# Fitting a nanobody to a DUF4406 protein

The surface this nanobody covers is one face of a helix, together with a neighboring strand and nearby loops. It belongs to the target, a DUF4406 domain-containing protein from Actinomycetes.

Target sequence: MATRHLDHPLLDLTERPVVYICSPYSGDIAGNIRLARSFSAVAVSRGTVPLAPHLVFPQFMDDEDPLDRELAMLMNKILLERCDEIWVYQPTVSAGMKQEIQWAHSRGMVVRFFDIDFTEVTR

Starting nanobody: QVQLQESGGGLVQPGGSLRLSCAASGSIEDVYFVGWYRQPPGKQREWVATILEDGHKNYADSVKGRFAISRDNAKNTVYLQMNDLKPEDTAVYYCNALSDGGSSWGQGTQVTVSS

Structure prediction before any mutation:
């Protein structure tokens, strides 16, 4: 078995925060999936571990089924509670996203907003 | 930017009731949510209740069934009705609003529950 030298800067994993990717899904589903993938990739490049449940759960749950949608929101809450930060796509904030932001805010999680270019919006 | 002012705090006996008000300087329909936090003596600030833009309401487990949050959009005011108050509810209560521009906090109102 070949042993690889582990000196790559992105392989220093001891302090990477886990960040919840908060972005739209419903509506333009294909476009919103591409958005979530791009936002997650940006998060990786900035030294985090992104978690985007809306890239995962729709692969085996039906967002158009009211029971699946309610269950998916509960599952999102469970996962969000294990994250260090929430990263929000600011140009589009749905009702479901507002609920996720409220859950994060109520727990004292770091809440960060990002514009259309994935640049953090500060005020 | 929404500016917030709390009122309605005071001294009350256990089992009593108070209604807190959070008056906003602008429309609270433009924020993601408005909520209440409290800071008990010597403890960290903790979340109490929130009303979201669409009217959905969330409560901390410690206050469910005793506290009720509501909103009057015409008055730009959010209320926290606190019933069956207990000594552990003693705290400074803060109103908070969140939007894409960040958090706005009031200055707080003292609630003291003492026999």
């Amino acid at each position: 078995m070949a042993t690889r030298h582990l000196d790559h800067p992105l392989l220093d994993l001891t302090e990477r925060p886990v960040v919840y990717i908060c972005s739209p899904y419903s509506g333009d589903i294909a476009g919103n999936i591409r958005l979530a993938r791009s936002f997650s990739a940006v998060a990786v490049s900035r030294g985090t571990v992104p978690l985007a449940p809306h890239l995962v759960f729709p692969q085996f749950m039906d967002d158009e089924d009211p029971l699946d949608r309610e269950l998916a929101m509960l599952m999102n809450k469970i996962l969000l509670e294990r994250c260090d930060e929430i990263w929000v796509y600011q140009p589009t904030v749905s009702a479901g996203m507002k609920q996720e932001i409220q859950w994060a805010h109520s727990r004292g999680m770091v809440v960060r907003f990002f514009d259309i270019d994935f640049t953090e919006v500060t005020r | 930017q929404v500016q917030l002012q709390e009122s309605g705090g005071g001294l009350v006996q256990p089992g009593g009731s108070l209604r807190l008000s959070c008056a906003a300087s602008g429309s609270i329909e433009d924020v993601y949510f408005v909520g209440w936090y409290r800071q008990p003596p010597g403890k960290q600030r903790e979340w109490v209740a929130t009303i979201l833009e669409d009217g959905h309401k969330n409560y901390a487990d410690s206050v469910k069934g005793r506290f009720a949050i509501s909103r009057d959009n015409a008055k730009n005011t959010v209320y926290l009705q606190m019933n069956d108050l207990k000594p552990e509810d003693t705290a400074v209560y803060y109103c908070n609003a969140l939007s894409d521009g960040g958090s706005s906090w009031g200055q707080g109102t003292q609630v003291t529950v003492s026999s």

Every structure and outcome here comes from computational prediction, and none from an assay. Residues are numbered sequentially along each chain, without an antibody numbering scheme. Swaps always alter the binder, and each trial is built on and compared with the current lead, initially the starting nanobody.

## Trial 1

Problem: Binder Tyr32, in CDR1, rests against target Val93, Lys98, Ile101 and Phe113. What does Tyr32Trp do?

Solution: Predicted affinity is much higher, and this design becomes the current lead. Tryptophan keeps the same partners, so its broader ring probably covers this largely hydrophobic patch more fully.

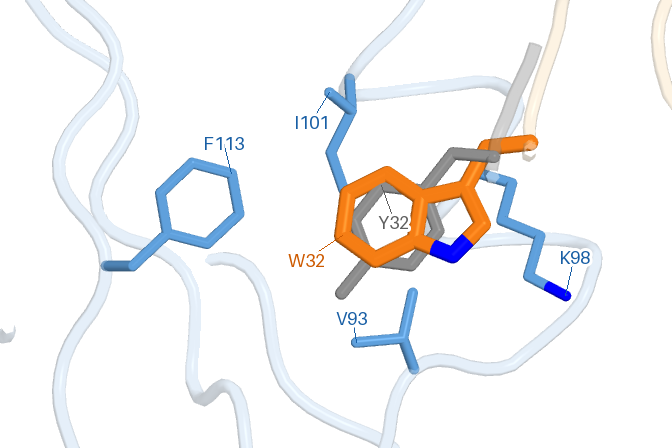
Tyr32Trp beside target Val93, Lys98, Ile101 and Phe113, with the old side chain gray, the new one orange and target residues blue. These views use one predicted model apiece and draw its polar contacts as dashes; only those that persist from model to model count as bonds in the text.

## Trial 2

Problem: Next in CDR1, Phe33 lies against Ile101, Gln102 and His105 of the target helix. How does Phe33Leu fare?

Solution: The swap is predicted to be strongly deleterious, and no reliable binding arrangement emerges. Leucine is hydrophobic too, but may lack the flat area needed to span these residues.

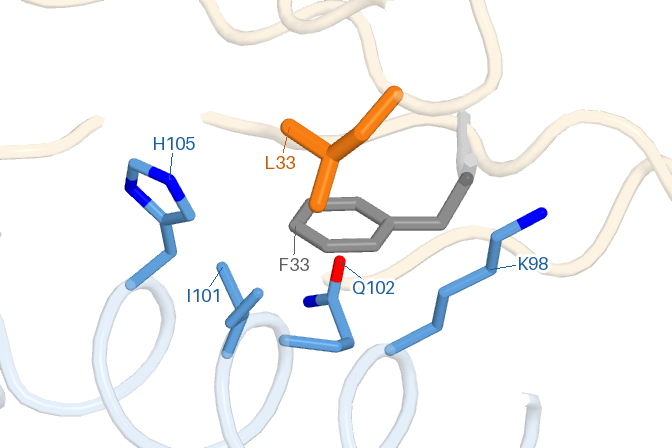
Phe33Leu with target Lys98, Ile101, Gln102 and His105.

## Trial 3

Problem: Gly101, in the binder's CDR3, only grazes target Arg123. What follows from Gly101Leu?

Solution: Predicted affinity is essentially unchanged, so the current lead stays. Leucine also just brushes the arginine, apparently finding little surface to bury.

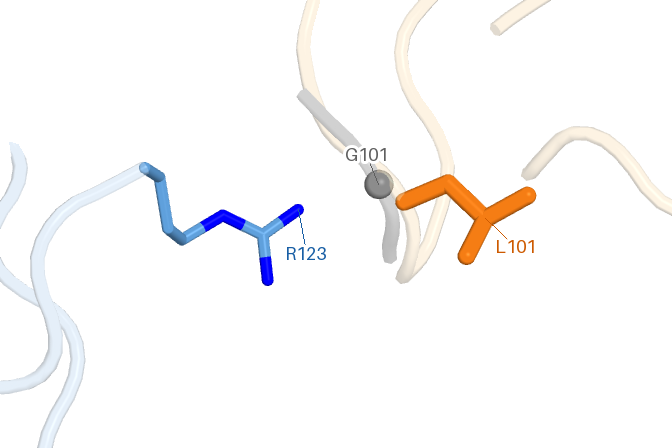
Gly101Leu near target Arg123.

## Trial 4

Problem: The binder's neighboring Gly102 is just as marginally in touch with target Arg123. What about Gly102Lys?

Solution: This swap is predicted to be neutral and is not kept. Lysine stays peripheral. Binder Asp100 trades a hydrogen bond to target Arg123 for bonding to target Gln90, and binder Leu98 meets target His105, with no evident net gain.

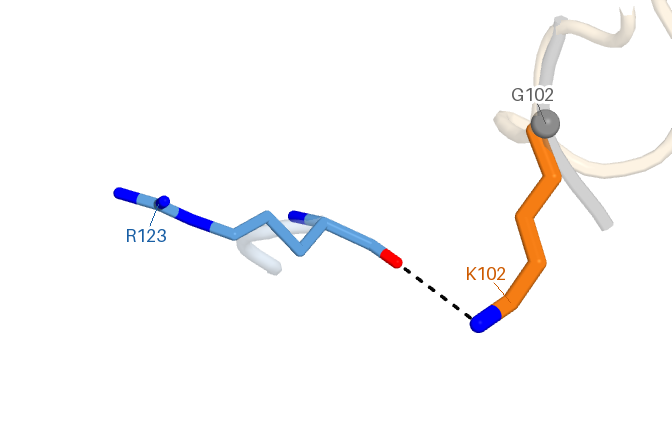
Gly102Lys near target Arg123.

## Trial 5

Problem: Binder Leu52, in CDR2, contacts target Gln99, while the backbone of CDR3's Asp100 hydrogen-bonds to target Arg123. How do Leu52Asn and Asp100His fare together?

Solution: Predicted affinity is far lower, and the binder's placement becomes uncertain. Losing leucine's nonpolar contact may be responsible, but the two swaps cannot be separated here.

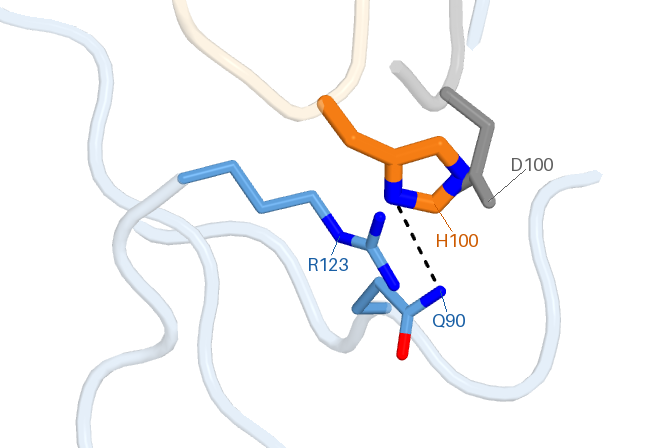
Asp100His with target Gln90 and Arg123.

## Trial 6

Problem: Binder Phe33 spans target Ile101, Gln102 and His105. What happens with Phe33Ile?

Solution: A strongly deleterious effect is predicted, with no dependable model of the complex. Like leucine, isoleucine offers hydrophobicity without a ring, which suggests that shape and size matter here.

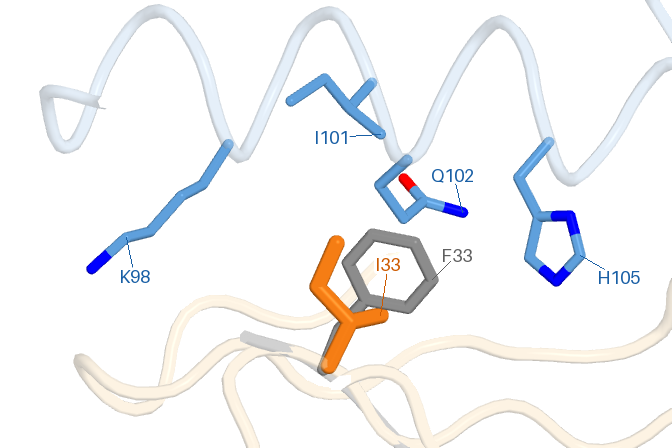
Phe33Ile, overlaid on the earlier design's pose, with target Lys98, Ile101, Gln102 and His105.

## Trial 7

Problem: Ser103, in the binder's CDR3, hardly reaches target His105. What does Ser103Tyr change?

Solution: Predicted affinity is lower. Tyrosine hydrogen-bonds to target His105 and lies against it, Phe113 and Arg123. However, binder Asn96 loses its hydrogen bond to that histidine, and binder Tyr37 loses both its bond to the histidine's backbone and its contact with target Ser106. The new contacts seem to displace more valuable ones.

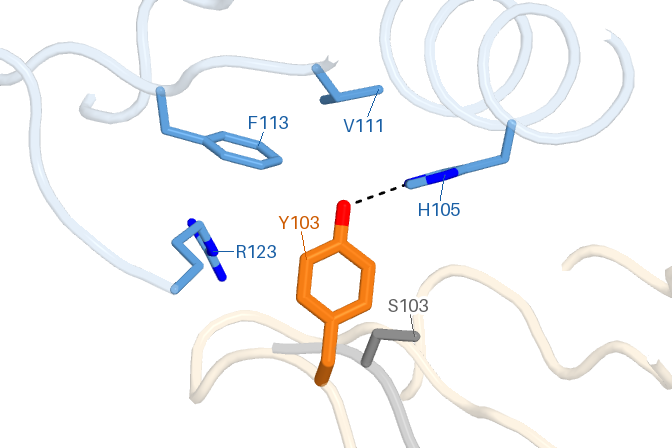
Ser103Tyr with target His105, Val111, Phe113 and Arg123.

## Trial 8

Problem: In the binder's CDR3, Asn96 hydrogen-bonds to target His105, and Gly101 skims target Arg123. What comes of Asn96Leu with Gly101Asp?

Solution: The pair is predicted to be highly deleterious, leaving the binding geometry unresolved. Leucine's side chain cannot make asparagine's hydrogen bond, a plausible cause, though the new aspartate may contribute.

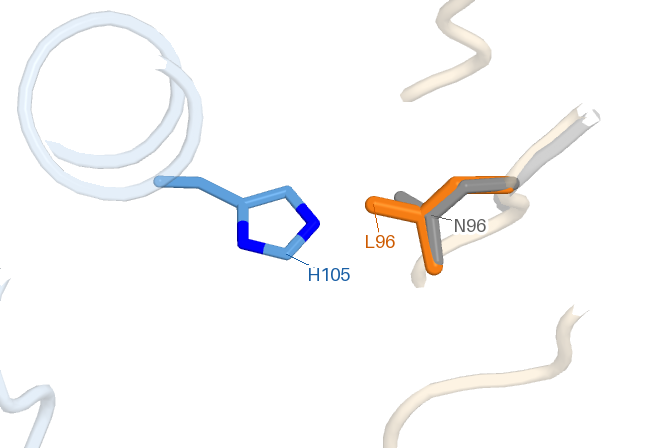
Asn96Leu, overlaid on the earlier design's pose, with target His105.

## Trial 9

Problem: The ring of binder Phe33 covers target Ile101, Gln102 and His105. How does Phe33Gln compare?

Solution: Predicted affinity is much lower, and the complex cannot be modelled with confidence. A polar amide does no better than the aliphatic replacements, pointing again to the aromatic ring's importance.

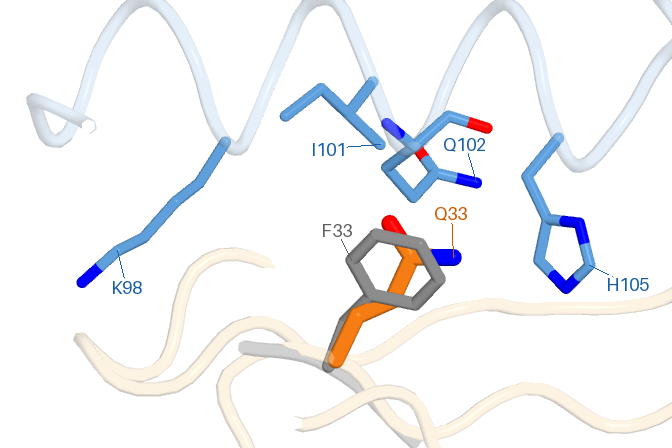
Phe33Gln, overlaid on the earlier design's pose, with target Lys98, Ile101, Gln102 and His105.

## Trial 10

Problem: Asn58, in the binder's CDR2, hydrogen-bonds to target Gln99 and Gln102. What is the effect of Asn58Ile?

Solution: It is predicted to be severely deleterious, with no trustworthy placement of the binder. Isoleucine has neither donor nor acceptor in its side chain, probably leaving the glutamines without a partner.

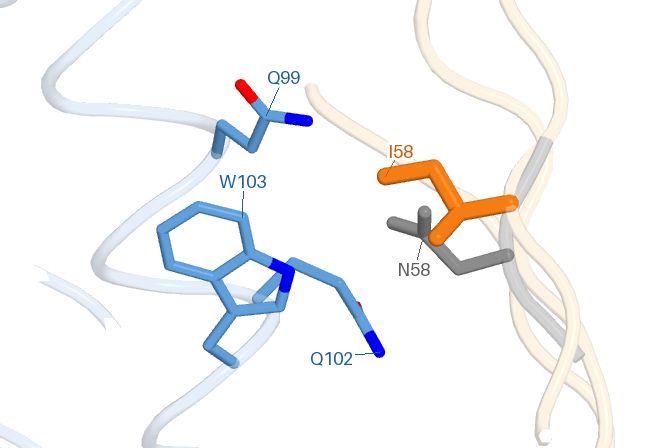
Asn58Ile with target Gln99, Gln102 and Trp103.

## Trial 11

Problem: Binder Leu52 leans on target Gln99, and binder Ser103 sits at the fringe of target His105. What do Leu52Asn and Ser103Tyr do jointly?

Solution: Predicted affinity is far lower, and no clear binding mode remains. Ser103Tyr alone did less harm, and Leu52Asn also appeared in trial 5. Suspicion therefore falls on the asparagine, although it is never tested alone.

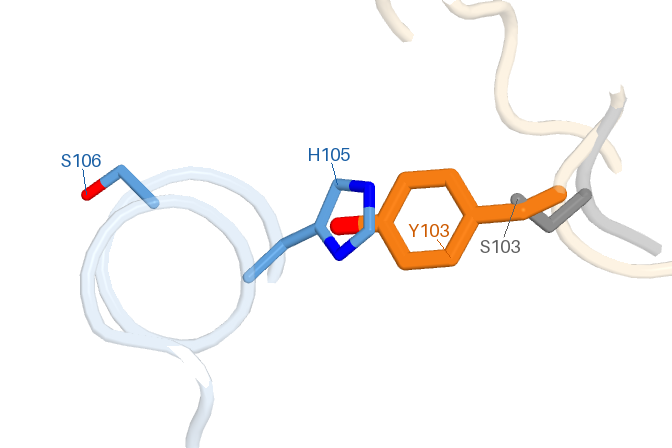
Ser103Tyr, overlaid on the earlier design's pose, with target His105 and Ser106.

## Trial 12

Problem: Binder Trp32 covers target Val93, Lys98, Ile101 and Phe113, and binder Asp100 bonds through its backbone to target Arg123. How does Trp32Tyr plus Asp100Gln turn out?

Solution: The combination is predicted to be deleterious. Tyrosine keeps the same partners, while glutamine contacts target Gln90 in place of the Arg123 bond. Trial 1 makes the smaller ring a likely cause, but the glutamine's share is unknown.

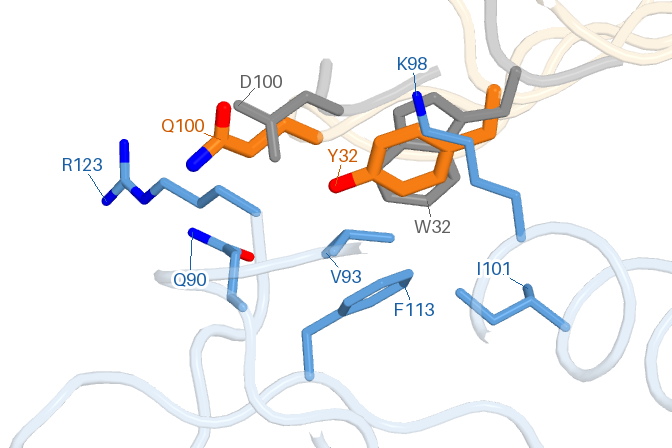
Trp32Tyr and Asp100Gln with target Gln90, Val93, Lys98, Ile101, Phe113 and Arg123.

## Trial 13

Problem: The amide of binder Asn58 links target Gln99 and Gln102. Where does Asn58Phe lead?

Solution: To much lower predicted affinity and an unreliable model of the complex. Phenylalanine and isoleucine differ in shape, but both remove the amide, so lost hydrogen bonding is the simplest explanation.

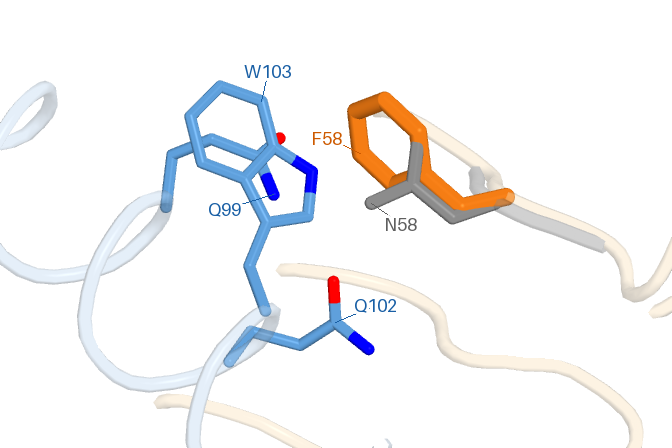
Asn58Phe, overlaid on the earlier design's pose, with target Gln99, Gln102 and Trp103.

## Trial 14

Problem: In the binder's CDR2, Thr50 touches and hydrogen-bonds to target Gln102, while Leu52 meets target Gln99. What results from Thr50Asn and Leu52Ile?

Solution: Together they are predicted to be strongly deleterious, and the binder finds no convincing position. Both preserve general chemistry while altering shape, hinting at a close fit against the helix. Either could be responsible.

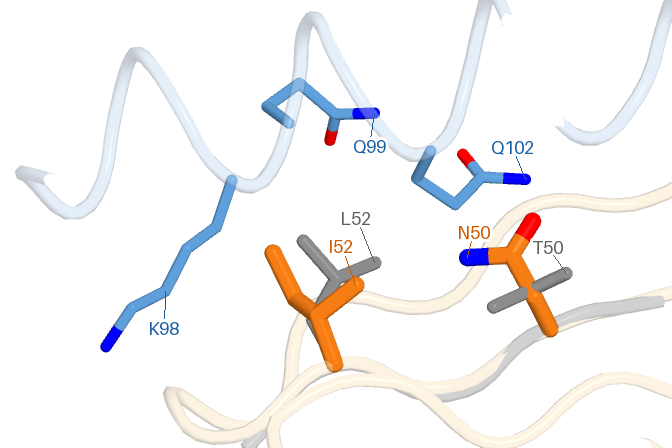
Thr50Asn and Leu52Ile, overlaid on the earlier design's pose, with target Lys98, Gln99 and Gln102.

## Trial 15

Problem: Binder Glu53, in CDR2, lies along target Lys98 and forms a salt bridge with it. What does Glu53Asp do?

Solution: The swap is predicted to be beneficial and joins Trp32 in the current lead. The salt bridge survives, though the side-by-side contact goes, as does binder Tyr37's bond to the backbone of target His105. The contacts do not explain the gain; perhaps the shorter acid pairs with the lysine at less cost in flexibility.

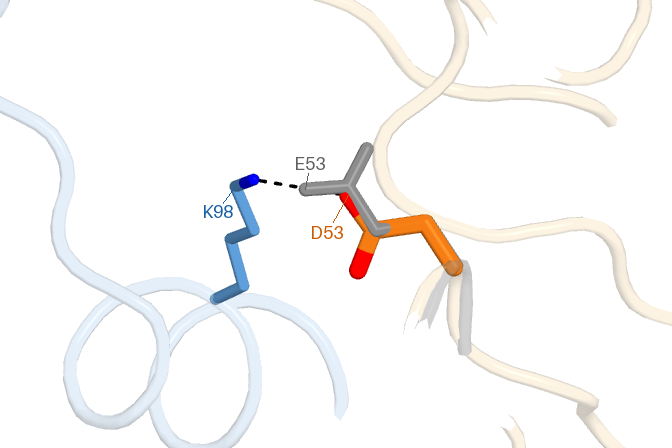
Glu53Asp with target Lys98.

## Trial 16

Problem: Binder Asp100 holds target Arg123 through a backbone hydrogen bond. How does the charge reversal Asp100Arg fare?

Solution: The prediction is neutral, and the current lead stands. Arginine retains that bond, lies against target Gln90 and hydrogen-bonds to its backbone. Charge apparently matters little here, and added contacts need not bring a gain.

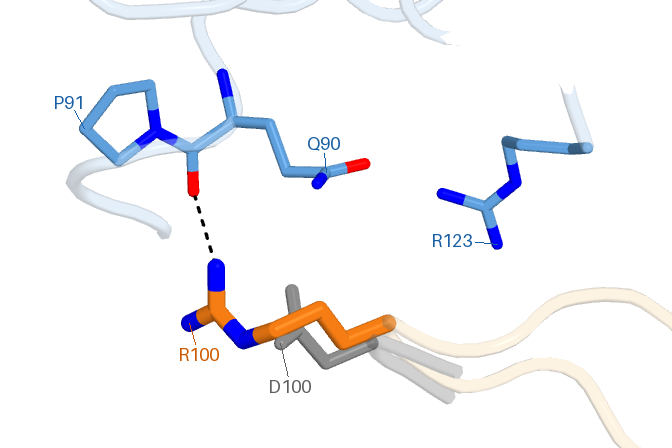
Asp100Arg with target Gln90, Pro91 and Arg123.

## Trial 17

Problem: In the current lead, binder Leu52 touches target Lys98 and Gln99. What happens with Leu52Met?

Solution: Predicted affinity stays about level, so leucine remains. Methionine keeps target Lys98 and exchanges Gln99 for Gln102. Its flexible, nonpolar chain seems to supply an equivalent contact.

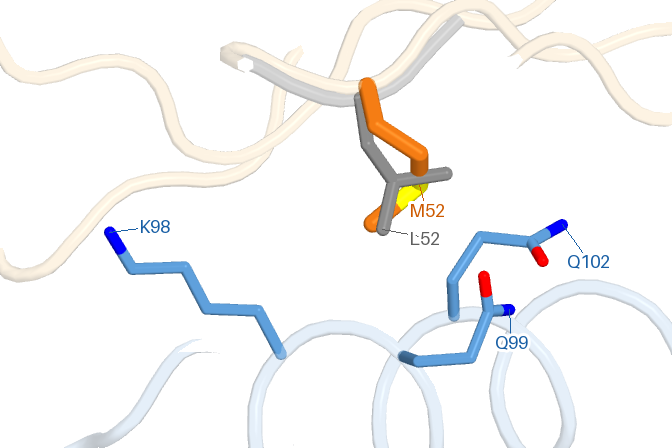
Leu52Met with target Lys98, Gln99 and Gln102.

## Trial 18

Problem: Binder Asn96 sits against target His105 and hydrogen-bonds to it. What is the outcome of Asn96His?

Solution: Predicted affinity is sharply lower. The new histidine scarcely meets target His105, and binder Tyr37 loses its hydrogen bond to that residue too. A new contact between binder Trp47 and target Gln102 does not compensate. Polarity alone seems insufficient without asparagine's compact geometry.

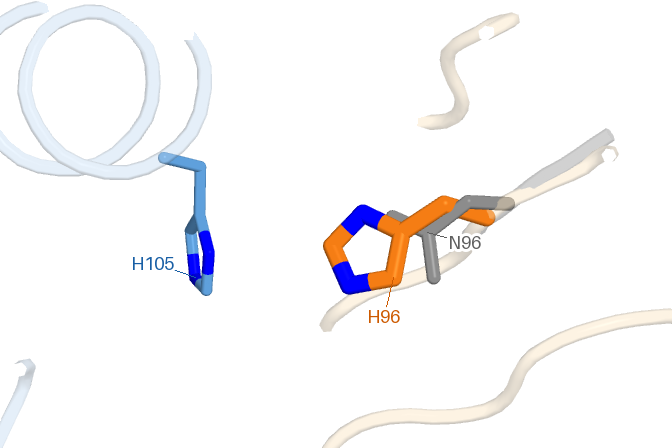
Asn96His with target His105.

## Trial 19

Problem: In the binder's CDR3, Leu98 only brushes target Ile101 and Arg123, and Asp100 has its backbone bond to target Arg123. What do Leu98Met and Asp100Arg do together?

Solution: The pair is predicted to be beneficial, and both swaps enter the current lead. Methionine settles against target Ile101, His105 and Phe113. Arginine contacts target Gln90, which also gains a hydrogen bond from the backbone of binder Gly101, while binder Ser99 and position 100 lose their backbone bonds to target Arg123. Since Asp100Arg alone was neutral, methionine's longer reach is the likelier source of the gain, though the swaps may cooperate.

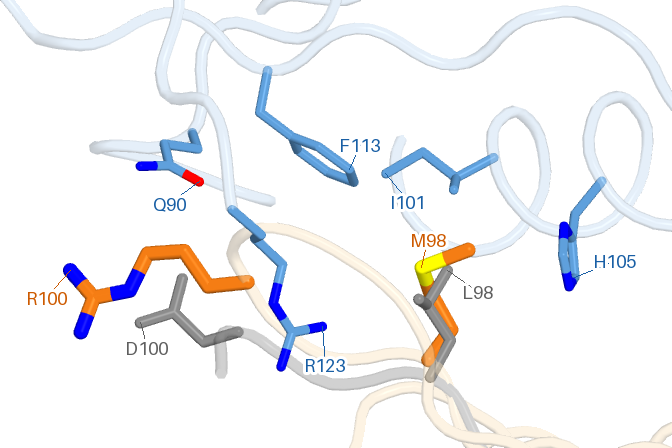
Leu98Met and Asp100Arg with target Gln90, Ile101, His105, Phe113 and Arg123.

## What this target wants

The best design carries Tyr32Trp, Glu53Asp, Leu98Met and Asp100Arg. Its interface is confidently modelled, and its predicted affinity is much higher than the starting nanobody's.

Final nanobody: QVQLQESGGGLVQPGGSLRLSCAASGSIEDVWFVGWYRQPPGKQREWVATILDDGHKNYADSVKGRFAISRDNAKNTVYLQMNDLKPEDTAVYYCNAMSRGGSSWGQGTQVTVSS

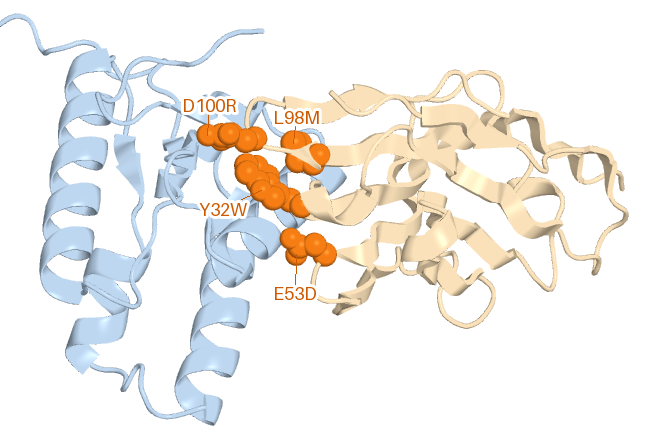
The final complex, with the target pale blue, the binder pale orange and side chains that differ from the start as orange spheres.

The predictions favor broad coverage of the target's hydrophobic patch around Val93, Ile101 and Phe113. On the binder, that means tryptophan at 32, phenylalanine at 33 and, probably, methionine at 98.

Along the helix, they favor compact polar partners. Binder Asn58 bonds to target Gln99 and Gln102, binder Thr50 to target Gln102, and binder Asn96, with framework Tyr37, to target His105. Target Lys98 is best matched by aspartate at binder position 53, with leucine or methionine alongside at 52.

Binder positions 100 to 102 tolerate some substitutions, but none tried alone raises predicted affinity. The predictions argue against removing the ring at binder position 33, putting hydrophobic side chains at 58, replacing Asn96, or adding a tyrosine at 103 that disturbs the hydrogen bonds to target His105.